Researcher: The target is Omega-protein from the Terrabacteria group: MATLVIVESPAKAKKIAGYLGQGYIVRASLGHVRDLPASKGEIPERYRQEPWAPLGVHPQTFTPIYVVPAAKRQPVRELQQLALKADAVLFASDMDREGEAISYHLSRLLKVDQPVRLVFTEITREALQEALRNTRPLDLRLVAAQEARRVIDRLVGYRVSPLLWTSVGGKLSAGRVQSAALMLLASREMARMKFRAATF

The starting nanobody, numbered sequentially along its chain, is: EVQLVESGGGLVQPGGSLRLSCAASGGTSSIYAIGWFRQAPGKEREFVAAIRRDDGITAYADSVKGRFTISADNSKNTAYLQMNSLKPEDTAVYYCAKLSSGRASDWGQGTLVTVSS

Backbone model:
């Protein structure tokens, strides 16, 4: 059995595999593996009757619909098969909100309950050995921040005003990735709207 | 807590076939994947095959790929290992286990498979 290491690009995967050697399988995620639906055809059947489904975000709870894009289905399936037989899975995407979100979505698709991040600043044998000794858990605050930004970008793109979020008065559920960051962004947008309305 | 019971082991000639069953009972709603492992005399336990119950994603050891097929019947809480083109090196005690996050647990008692002419 081997440890599966998932990185963002094939070039990084090949280089890292050369340094880690036997006992490791290194593969690339090729970017985001789940996102909001890009088209009506991507909307899951259980949501097709909902009037909000084309938005991809529930209008009261702000719960996103995440789907695996068609182009990512086969790469994701290959990673799922590798993870199923691996002794461990390490998530080695970049150290930012996008990399953390990619790691989160992969962990859900691969059924990894406590995802472990492999963090390094350069691709050298020494840096990788140090990273293996100093792993960390997934940072759920970064994941929530990225989800909040993605949700707000979708709502802004559909021209959905934060004022339509009348239920957002501090009642967003902890069971969904509706975070303090989303509340802060919505509050800033509401303040901007009030300022423009009251210019005189 | 989950209990797993293997069955279907026996003696078979090289090139023959055998089907193993892994029946689950107890808290079976917590099982999202079942794996088969084997241990030959004097060797460490090794992975053979696994299946995810909810979507049927499978994985196989290279040594059995193309010869063994894992399947599941979720209505019976049972996983099956169809073993074809059996070889003497497939001789081992076969165990099933619950898989979670790359960890096997709730091991069965094992069923012996002997491949000999």
């Amino acid at each position: 059995m081997a440890t599966l290491v998932i990185v963002e690009s094939p070039a990084k995967a090949k280089k890292i595999a050369g340094y880690l050697g036997q006992g490791y399988i290194v593969r690339a995620s090729l970017g985001h593996v789940r996102d909001l639906p890009a088209s009506k055809g991507e909307i899951p059947e259980r949501y097709r009757q909902e009037p909000w489904a084309p938005l991809g975000v529930h209008p009261q709870t702000f719960t996103p619909i995440y789907v695996v894009p068609a182009a990512k289905r086969q790469p994701v399936r290959e990673l799922q098969q590798l993870a199923l037989k691996a002794d461990a899975v390490l998530f080695a995407s970049d150290m930012d909100r996008e990399g953390e979100a990619i790691s989160y979505h992969l962990s859900r698709l691969l059924k990894v309950d406590q995802p472990v991040r492999l963090v390094f600043t350069e691709i050298t044998r020494e840096a990788l050995q140090e990273a293996l000794r100093n792993t960390r858990p997934l940072d759920l605050r970064l994941v929530a921040a990225q989800e909040a930004r993605r949700v707000i970008d979708r709502l802004v793109g559909y021209r959905v005003s934060p004022l339509l979020w009348t239920s957002v008065g501090g009642k967003l559920s902890a069971g969904r990735v509706q975070s303090a960051a989303l509340m802060l962004l919505a509050s800033r947008e509401m303040a901007r709207m009030k300022f423009r309305a009251a210019t005189f | 807590e989950v209990q797993l019971v293997e069955s279907g082991g026996g003696l078979v000639q090289p090139g023959g076939s055998l089907r193993l069953s892994c029946a689950a009972s107890g808290g079976t709603s917590s099982i999202y994947a079942i794996g088969w492992f084997r241990q030959a005399p004097g060797k460490e336990r090794e992975f053979v095959a696994a299946i995810r119950r909810d979507d049927g994603i499978t994985a196989y050891a290279d040594s059995v790929k193309g010869r063994f097929t894992i399947s599941a019947d979720n209505s019976k809480n049972t996983a099956y290992l169809q073993m074809n083109s059996l070889k003497p090196e497939d001789t081992a005690v076969y165990y099933c286990a619950k898989l979670s996050s790359g960890r096997a647990s709730d091991w069965g008692q094992g069923t012996l498979v002997t491949v000999s002419s």

Modeller: All structures and binding effects discussed here come from computed models of the complex, not from measurements.

Researcher: What happens with Arg52Met and Ile57Gly, both in the nanobody's CDR2?

Modeller: This mutant ranks far lower than its parent, the starting design, and has no reliable docking position. In the parent, Arg52 lies against the target's Gln80, Leu84 and Lys111 and hydrogen-bonds to its Leu109 backbone. Ile57 covers Arg77, Gln80 and Gln81 on a target helix. Methionine cannot donate that bond and glycine has no side chain, so either mutation could be responsible.

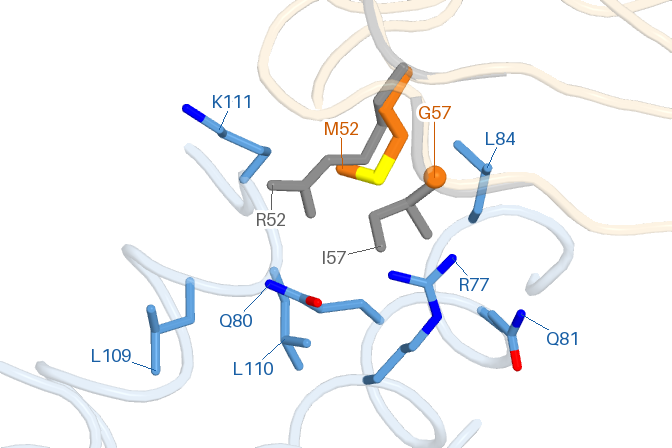
Arg52Met and Ile57Gly on the parent's pose near target Arg77, Gln80, Gln81, Leu84 and Lys111, with old side chains gray, new ones orange and target residues blue. Only one of the repeated predictions is pictured each time, with dashes for its possible hydrogen bonds; some don't hold up in repeat predictions, and the text doesn't count them.

Researcher: And Ile57Phe alone?

Modeller: It is predicted to impair binding severely, leaving the complex uncertain. Phenylalanine is hydrophobic too, but its broad, rigid ring may fit poorly where isoleucine meets the target's Arg77, Gln80 and Gln81.

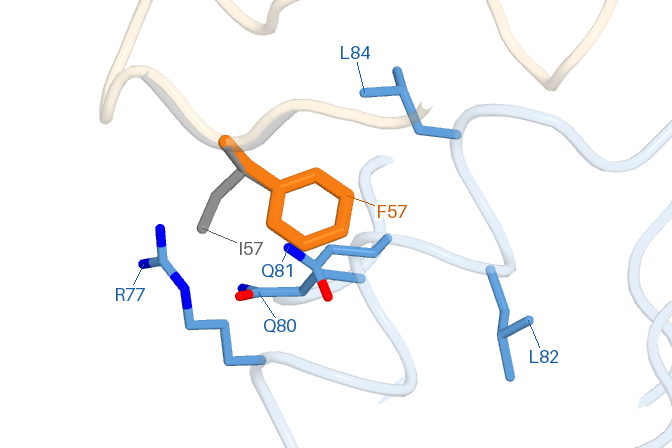
Ile57Phe on the parent's pose, with target Arg77, Gln80, Gln81 and Leu84.

Researcher: What about Ile57Gln with Gly102Pro in CDR3?

Modeller: The pair ranks far lower, with no dependable placement. Glutamine puts a polar amide where isoleucine offered a nonpolar surface. Gly102 only grazes the target's Ala86 and Asp87, but proline would restrict the loop's backbone. Their effects cannot be separated.

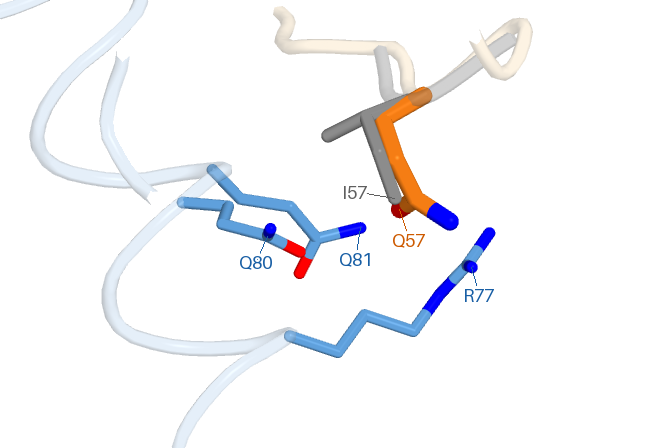
Ile57Gln on the parent's pose, with target Arg77, Gln80 and Gln81.

Researcher: How does Arg52Thr fare?

Modeller: It is predicted to improve binding and becomes the parent. Threonine keeps only the contact with target Leu84, giving up arginine's hydrogen bond, but it also removes a positive charge beside the target's Lys111. In CDR3, Leu99 now reaches target Leu84, and Ser101 meets target Ala83 and Leu110, although framework Tyr60 loses its backbone hydrogen bond to target Lys85. Less repulsion and a closer CDR3 plausibly outweigh the losses.

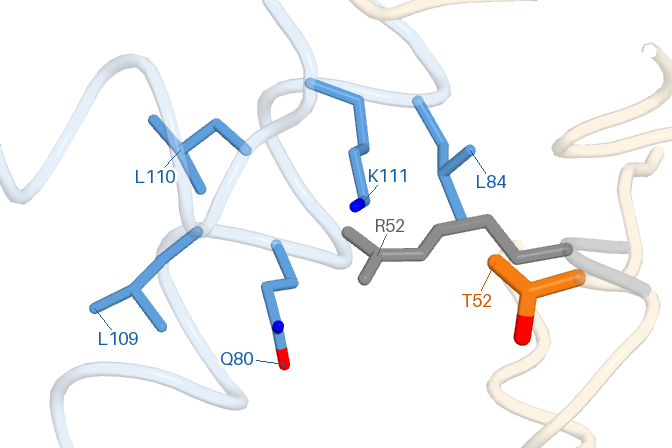
Arg52Thr, with target Gln80, Leu84, Leu109 and Lys111.

Researcher: With Thr52 in place, what does Ile57Gly do?

Modeller: It ranks far below the parent, and the nanobody cannot be placed with confidence. Ile57 now touches only the target's Gln80, yet removing its side chain is costly. Glycine may both uncover that patch and loosen CDR2.

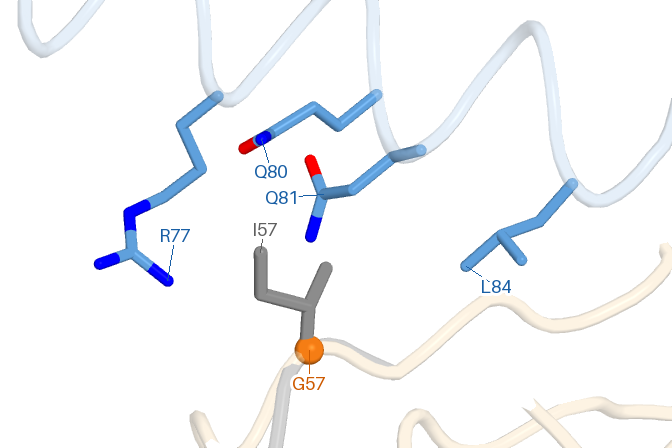
Ile57Gly on the parent's pose, with target Arg77, Gln80, Gln81 and Leu84.

Researcher: And Ala59Trp, further along CDR2?

Modeller: The prediction is much weaker binding, with no settled complex. Alanine's methyl group nestles against the target's Gln81, Leu84 and Lys85. There is probably too little room for tryptophan so close to the helix.

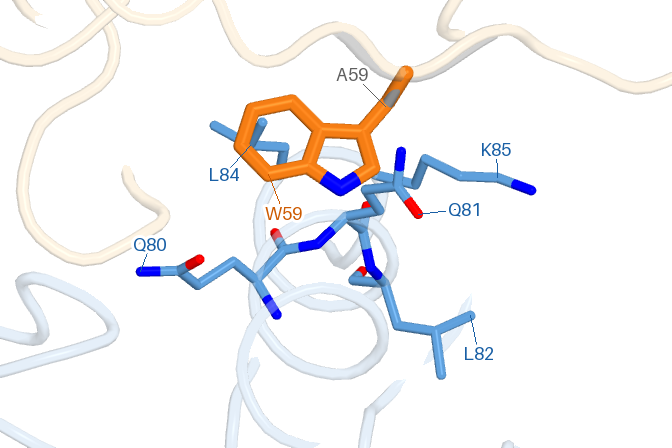
Ala59Trp on the parent's pose, with target Gln81, Leu84 and Lys85.

Researcher: What comes of Ile57Leu with Leu99Ala?

Modeller: This mutant ranks higher, and both mutations carry forward. Leu57 spans the target's Arg77, Gln80 and Gln81, where isoleucine reached only Gln80. Ala99 makes no consistent target contact, and Thr52 also leaves target Leu84, but the nanobody's Tyr32 and Phe47 close around that leucine instead. Tyr60 regains its backbone bond to target Lys85. Leucine's different branching may suit the helix, or the smaller residue 99 may let the surfaces settle together; neither is isolated.

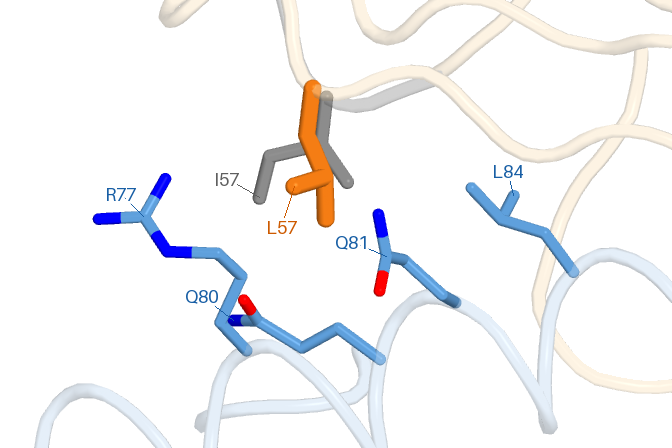
Ile57Leu, with target Arg77, Gln80, Gln81 and Leu84.

Researcher: Next, Tyr32Asp in CDR1 with Ser101Ile?

Modeller: Together they are predicted to impair binding greatly, and no convincing arrangement emerges. In the parent, Tyr32 rests against the target's Leu84 and Lys111, while Ser101 contacts target Ala83 and Leu110 and hydrogen-bonds to the latter's backbone. Aspartate might attract the lysine, but it makes a poor neighbour for leucine. Isoleucine adds bulk and lacks serine's hydroxyl. Either could do the damage.

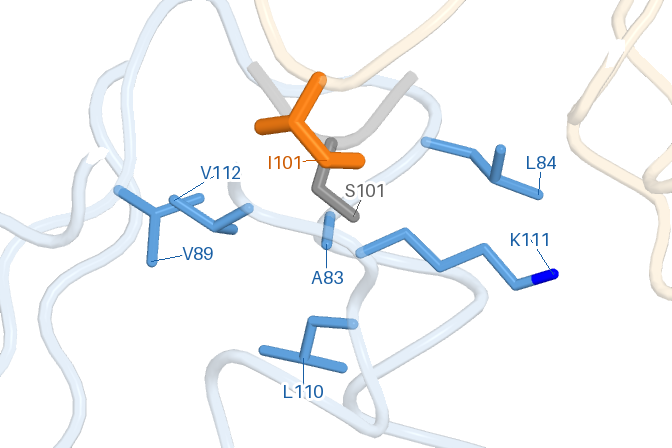
Ser101Ile, with target Ala83, Leu84, Leu110 and Lys111.

Researcher: What about the smaller change Tyr32Phe?

Modeller: It ranks lower. Phenylalanine stays against the target's Lys111 but loses its Leu84. Only a hydroxyl has gone, which suggests that this group extends the side chain's reach or helps position the ring.

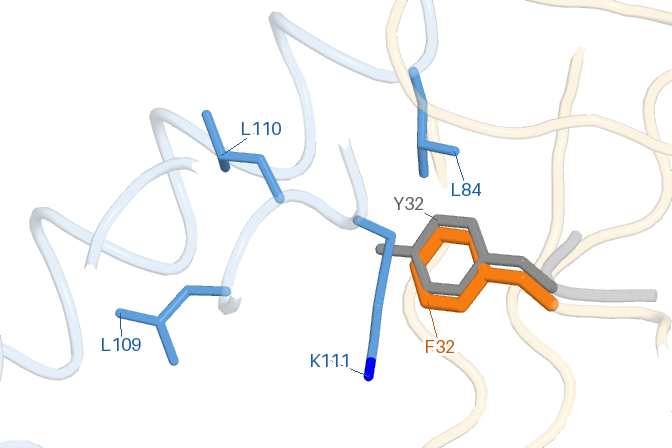
Tyr32Phe, with target Leu84, Leu109, Leu110 and Lys111.

Researcher: How do Ser100Leu and Gly102Val do?

Modeller: Predicted binding falls sharply, without a trustworthy pose. The parent's Ser100 only brushes target Ala83 and Leu84, while Gly102 now forms a backbone-to-backbone hydrogen bond with that alanine. Larger side chains could hold the loop away, and valine may disfavor a bend that glycine allows.

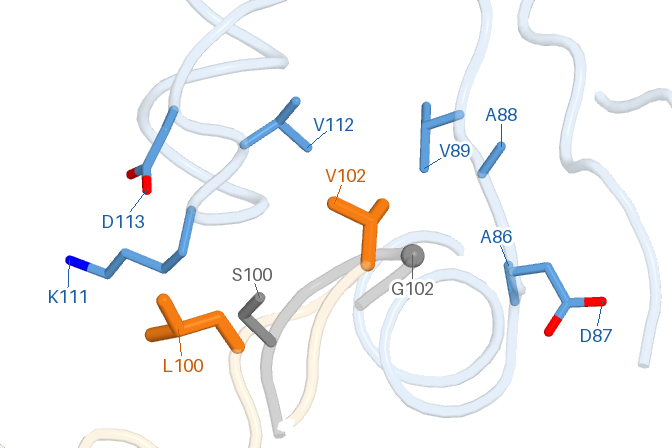
Gly102Val and Ser100Leu, with target Ala86, Asp87, Val89 and Lys111.

Researcher: And Tyr32Met with Thr58Ile in CDR2?

Modeller: That combination ranks far lower. Met32 keeps target Lys111 but loses Leu84, while Ile58 preserves threonine's backbone bond to target Gln81. The nanobody's Thr52 gains contacts with target Leu84 and Lys111, and its Arg103 forms a salt bridge with target Asp113. However, the Tyr60 and Gly102 backbone bonds disappear, as does Ser101's packing against target Leu110. The new contacts apparently cannot replace those anchors, though which mutation shifts the interface is unclear.

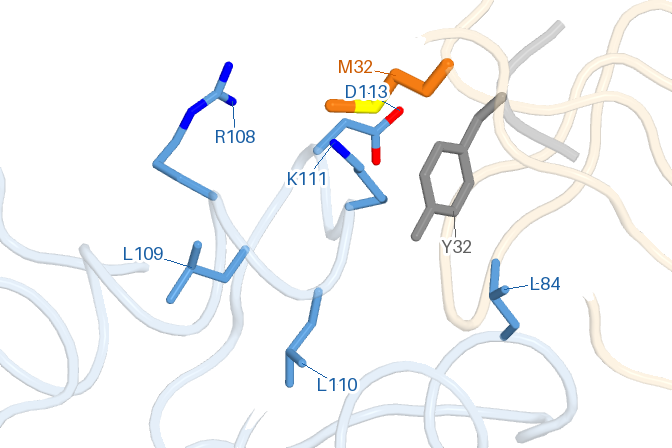
Tyr32Met, with target Leu84, Leu110, Lys111 and Asp113.

Researcher: What does Tyr32Val with Ser101Gly give?

Modeller: It ranks about level with the parent, which stays. Val32 touches the target's Lys111 but not Leu84. Gly101 gives up serine's packing and forms backbone-to-backbone hydrogen bonds with target Leu110 and Lys111. A loss at one position may be cancelling a gain at the other.

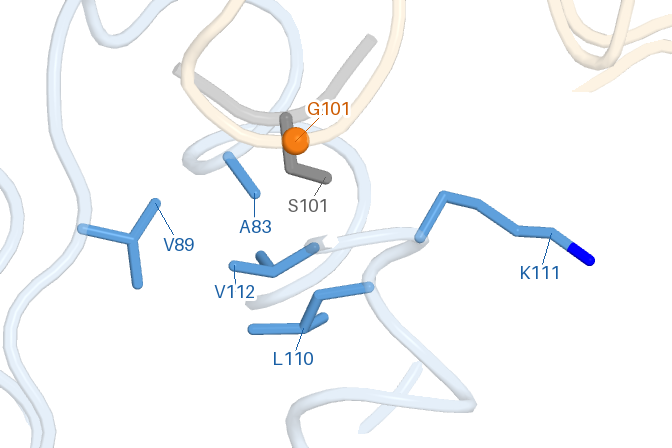
Ser101Gly, with target Ala83, Leu110, Lys111 and Val112.

Researcher: And Tyr32Met paired with Ser100Trp?

Modeller: The mutant is predicted to bind far more weakly, and its placement is uncertain. Methionine removes the ring that spans the target's Leu84 and Lys111, and tryptophan may crowd the spot where serine skims target Ala83 and Leu84. Both Met32 mutants fare badly, but each carries a second mutation.

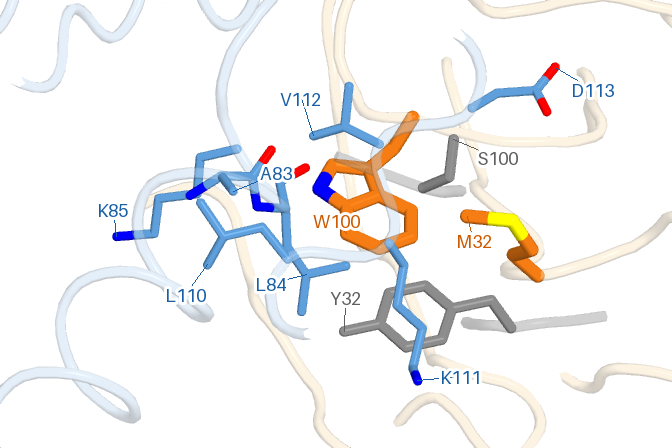
Tyr32Met and Ser100Trp, with target Ala83, Leu84, Lys111 and Asp113.

Researcher: What does Ser101Gly do by itself?

Modeller: It is predicted to improve binding, making this the new parent. Gly101 again trades serine's contacts for backbone bonds to the target's Leu110 and Lys111. The neighbouring Ser100 now leans against that lysine and hydrogen-bonds to its backbone, while Ala59 loses touch with target Leu84. Glycine probably lets CDR3 lie closer to the target's main chain. The comparison also implies that Tyr32Val cancelled this benefit earlier.

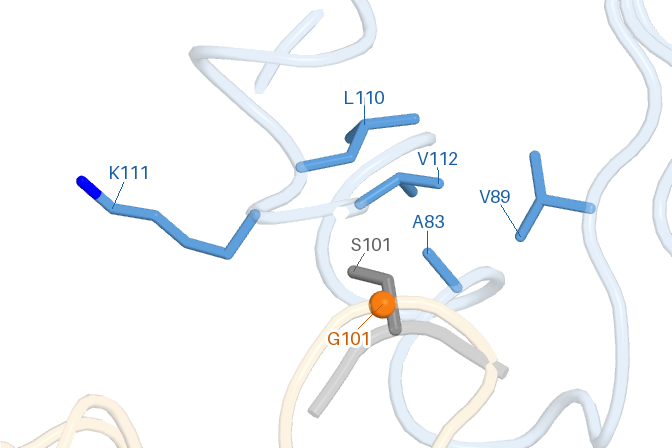
Ser101Gly, with target Ala83, Val89, Leu110 and Lys111.

Researcher: What about Gly101Tyr with Gly102Val?

Modeller: They rank far lower and yield no credible docking. The two glycines bond through their backbones to the target, Gly101 to Leu110 and Lys111 and Gly102 to Ala83. Bulky side chains probably obstruct that close approach, although the blame cannot be divided.

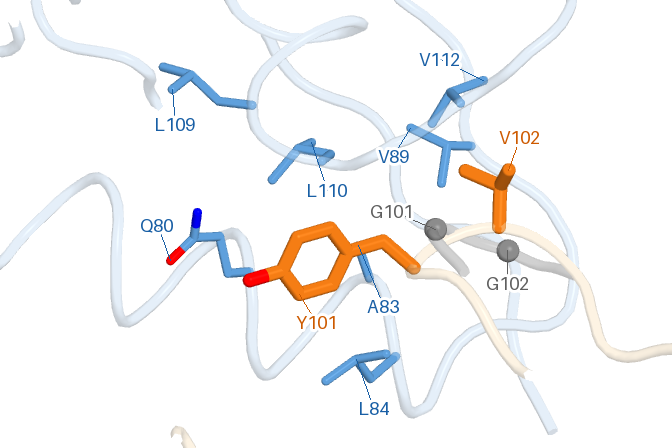
Gly101Tyr and Gly102Val on the parent's pose, with target Ala83, Leu84, Val89 and Leu110.

Researcher: And Ala59Phe with Gly101Arg?

Modeller: A large loss of binding is predicted, with the complex left unresolved. Phenylalanine may crowd the target's Gln81 and Lys85, where alanine fits, as tryptophan seemed to. Arginine replaces a closely fitting glycine and brings positive charge near target Lys111. Either could be enough.

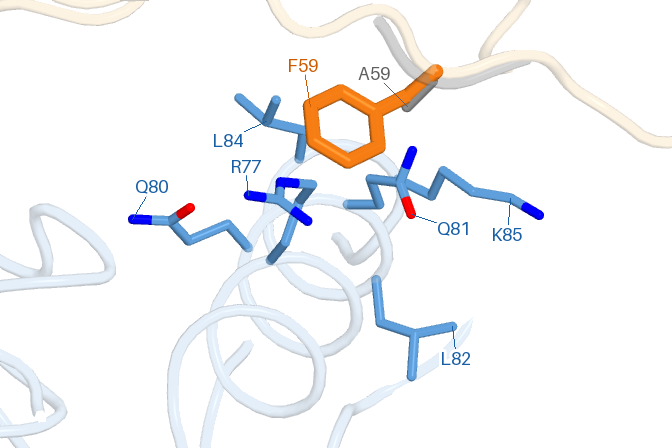
Ala59Phe on the parent's pose, with target Gln81, Leu84 and Lys85.

Researcher: Which design comes out best overall?

Modeller: The one carrying Arg52Thr, Ile57Leu, Leu99Ala and Ser101Gly. It ranks far higher than the start, and its interface is predicted with confidence: EVQLVESGGGLVQPGGSLRLSCAASGGTSSIYAIGWFRQAPGKEREFVAAITRDDGLTAYADSVKGRFTISADNSKNTAYLQMNSLKPEDTAVYYCAKASGGRASDWGQGTLVTVSS

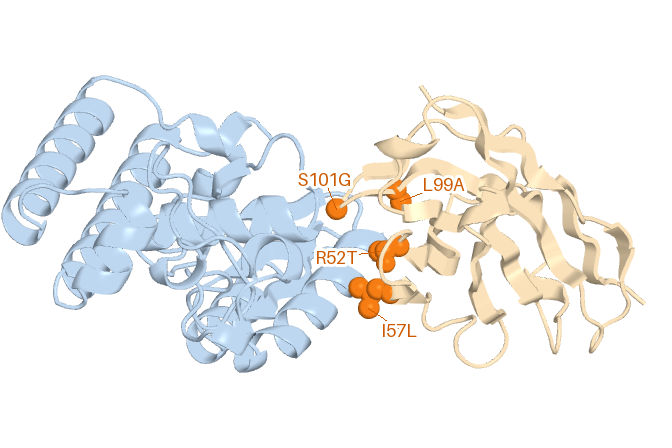
The final complex, with the target pale blue, the nanobody pale orange and side chains that differ from the start as orange spheres.

Researcher: So what does this target want from a binder?

Modeller: The predictions favor a close fit along the target helix from Arg77 to Lys85 and around its Leu110 and Lys111. The nanobody's Tyr32, Phe47 and Ala50 surround target Leu84, with Tyr32 also covering Lys111, and its Phe37 and Phe47 meet target Met1. Position 57 suits a medium aliphatic side chain, with leucine in the best design, and position 59 suits a small one. Thr58 and Tyr60 supply backbone bonds to target Gln81 and Lys85. Threonine is preferred to arginine at 52, and alanine serves at 99, though it was only tried alongside Leu57. CDR3 does best with small residues, Ser100, Gly101 and Gly102, which hydrogen-bond to the target's backbone.

The predictions argue against replacing Tyr32, against glycine or phenylalanine at 57, against aromatic rings at 59, and probably against positive charge beside target Lys111. Bulk at 100 to 102 also looks unfavorable, although that evidence comes entirely from double mutants.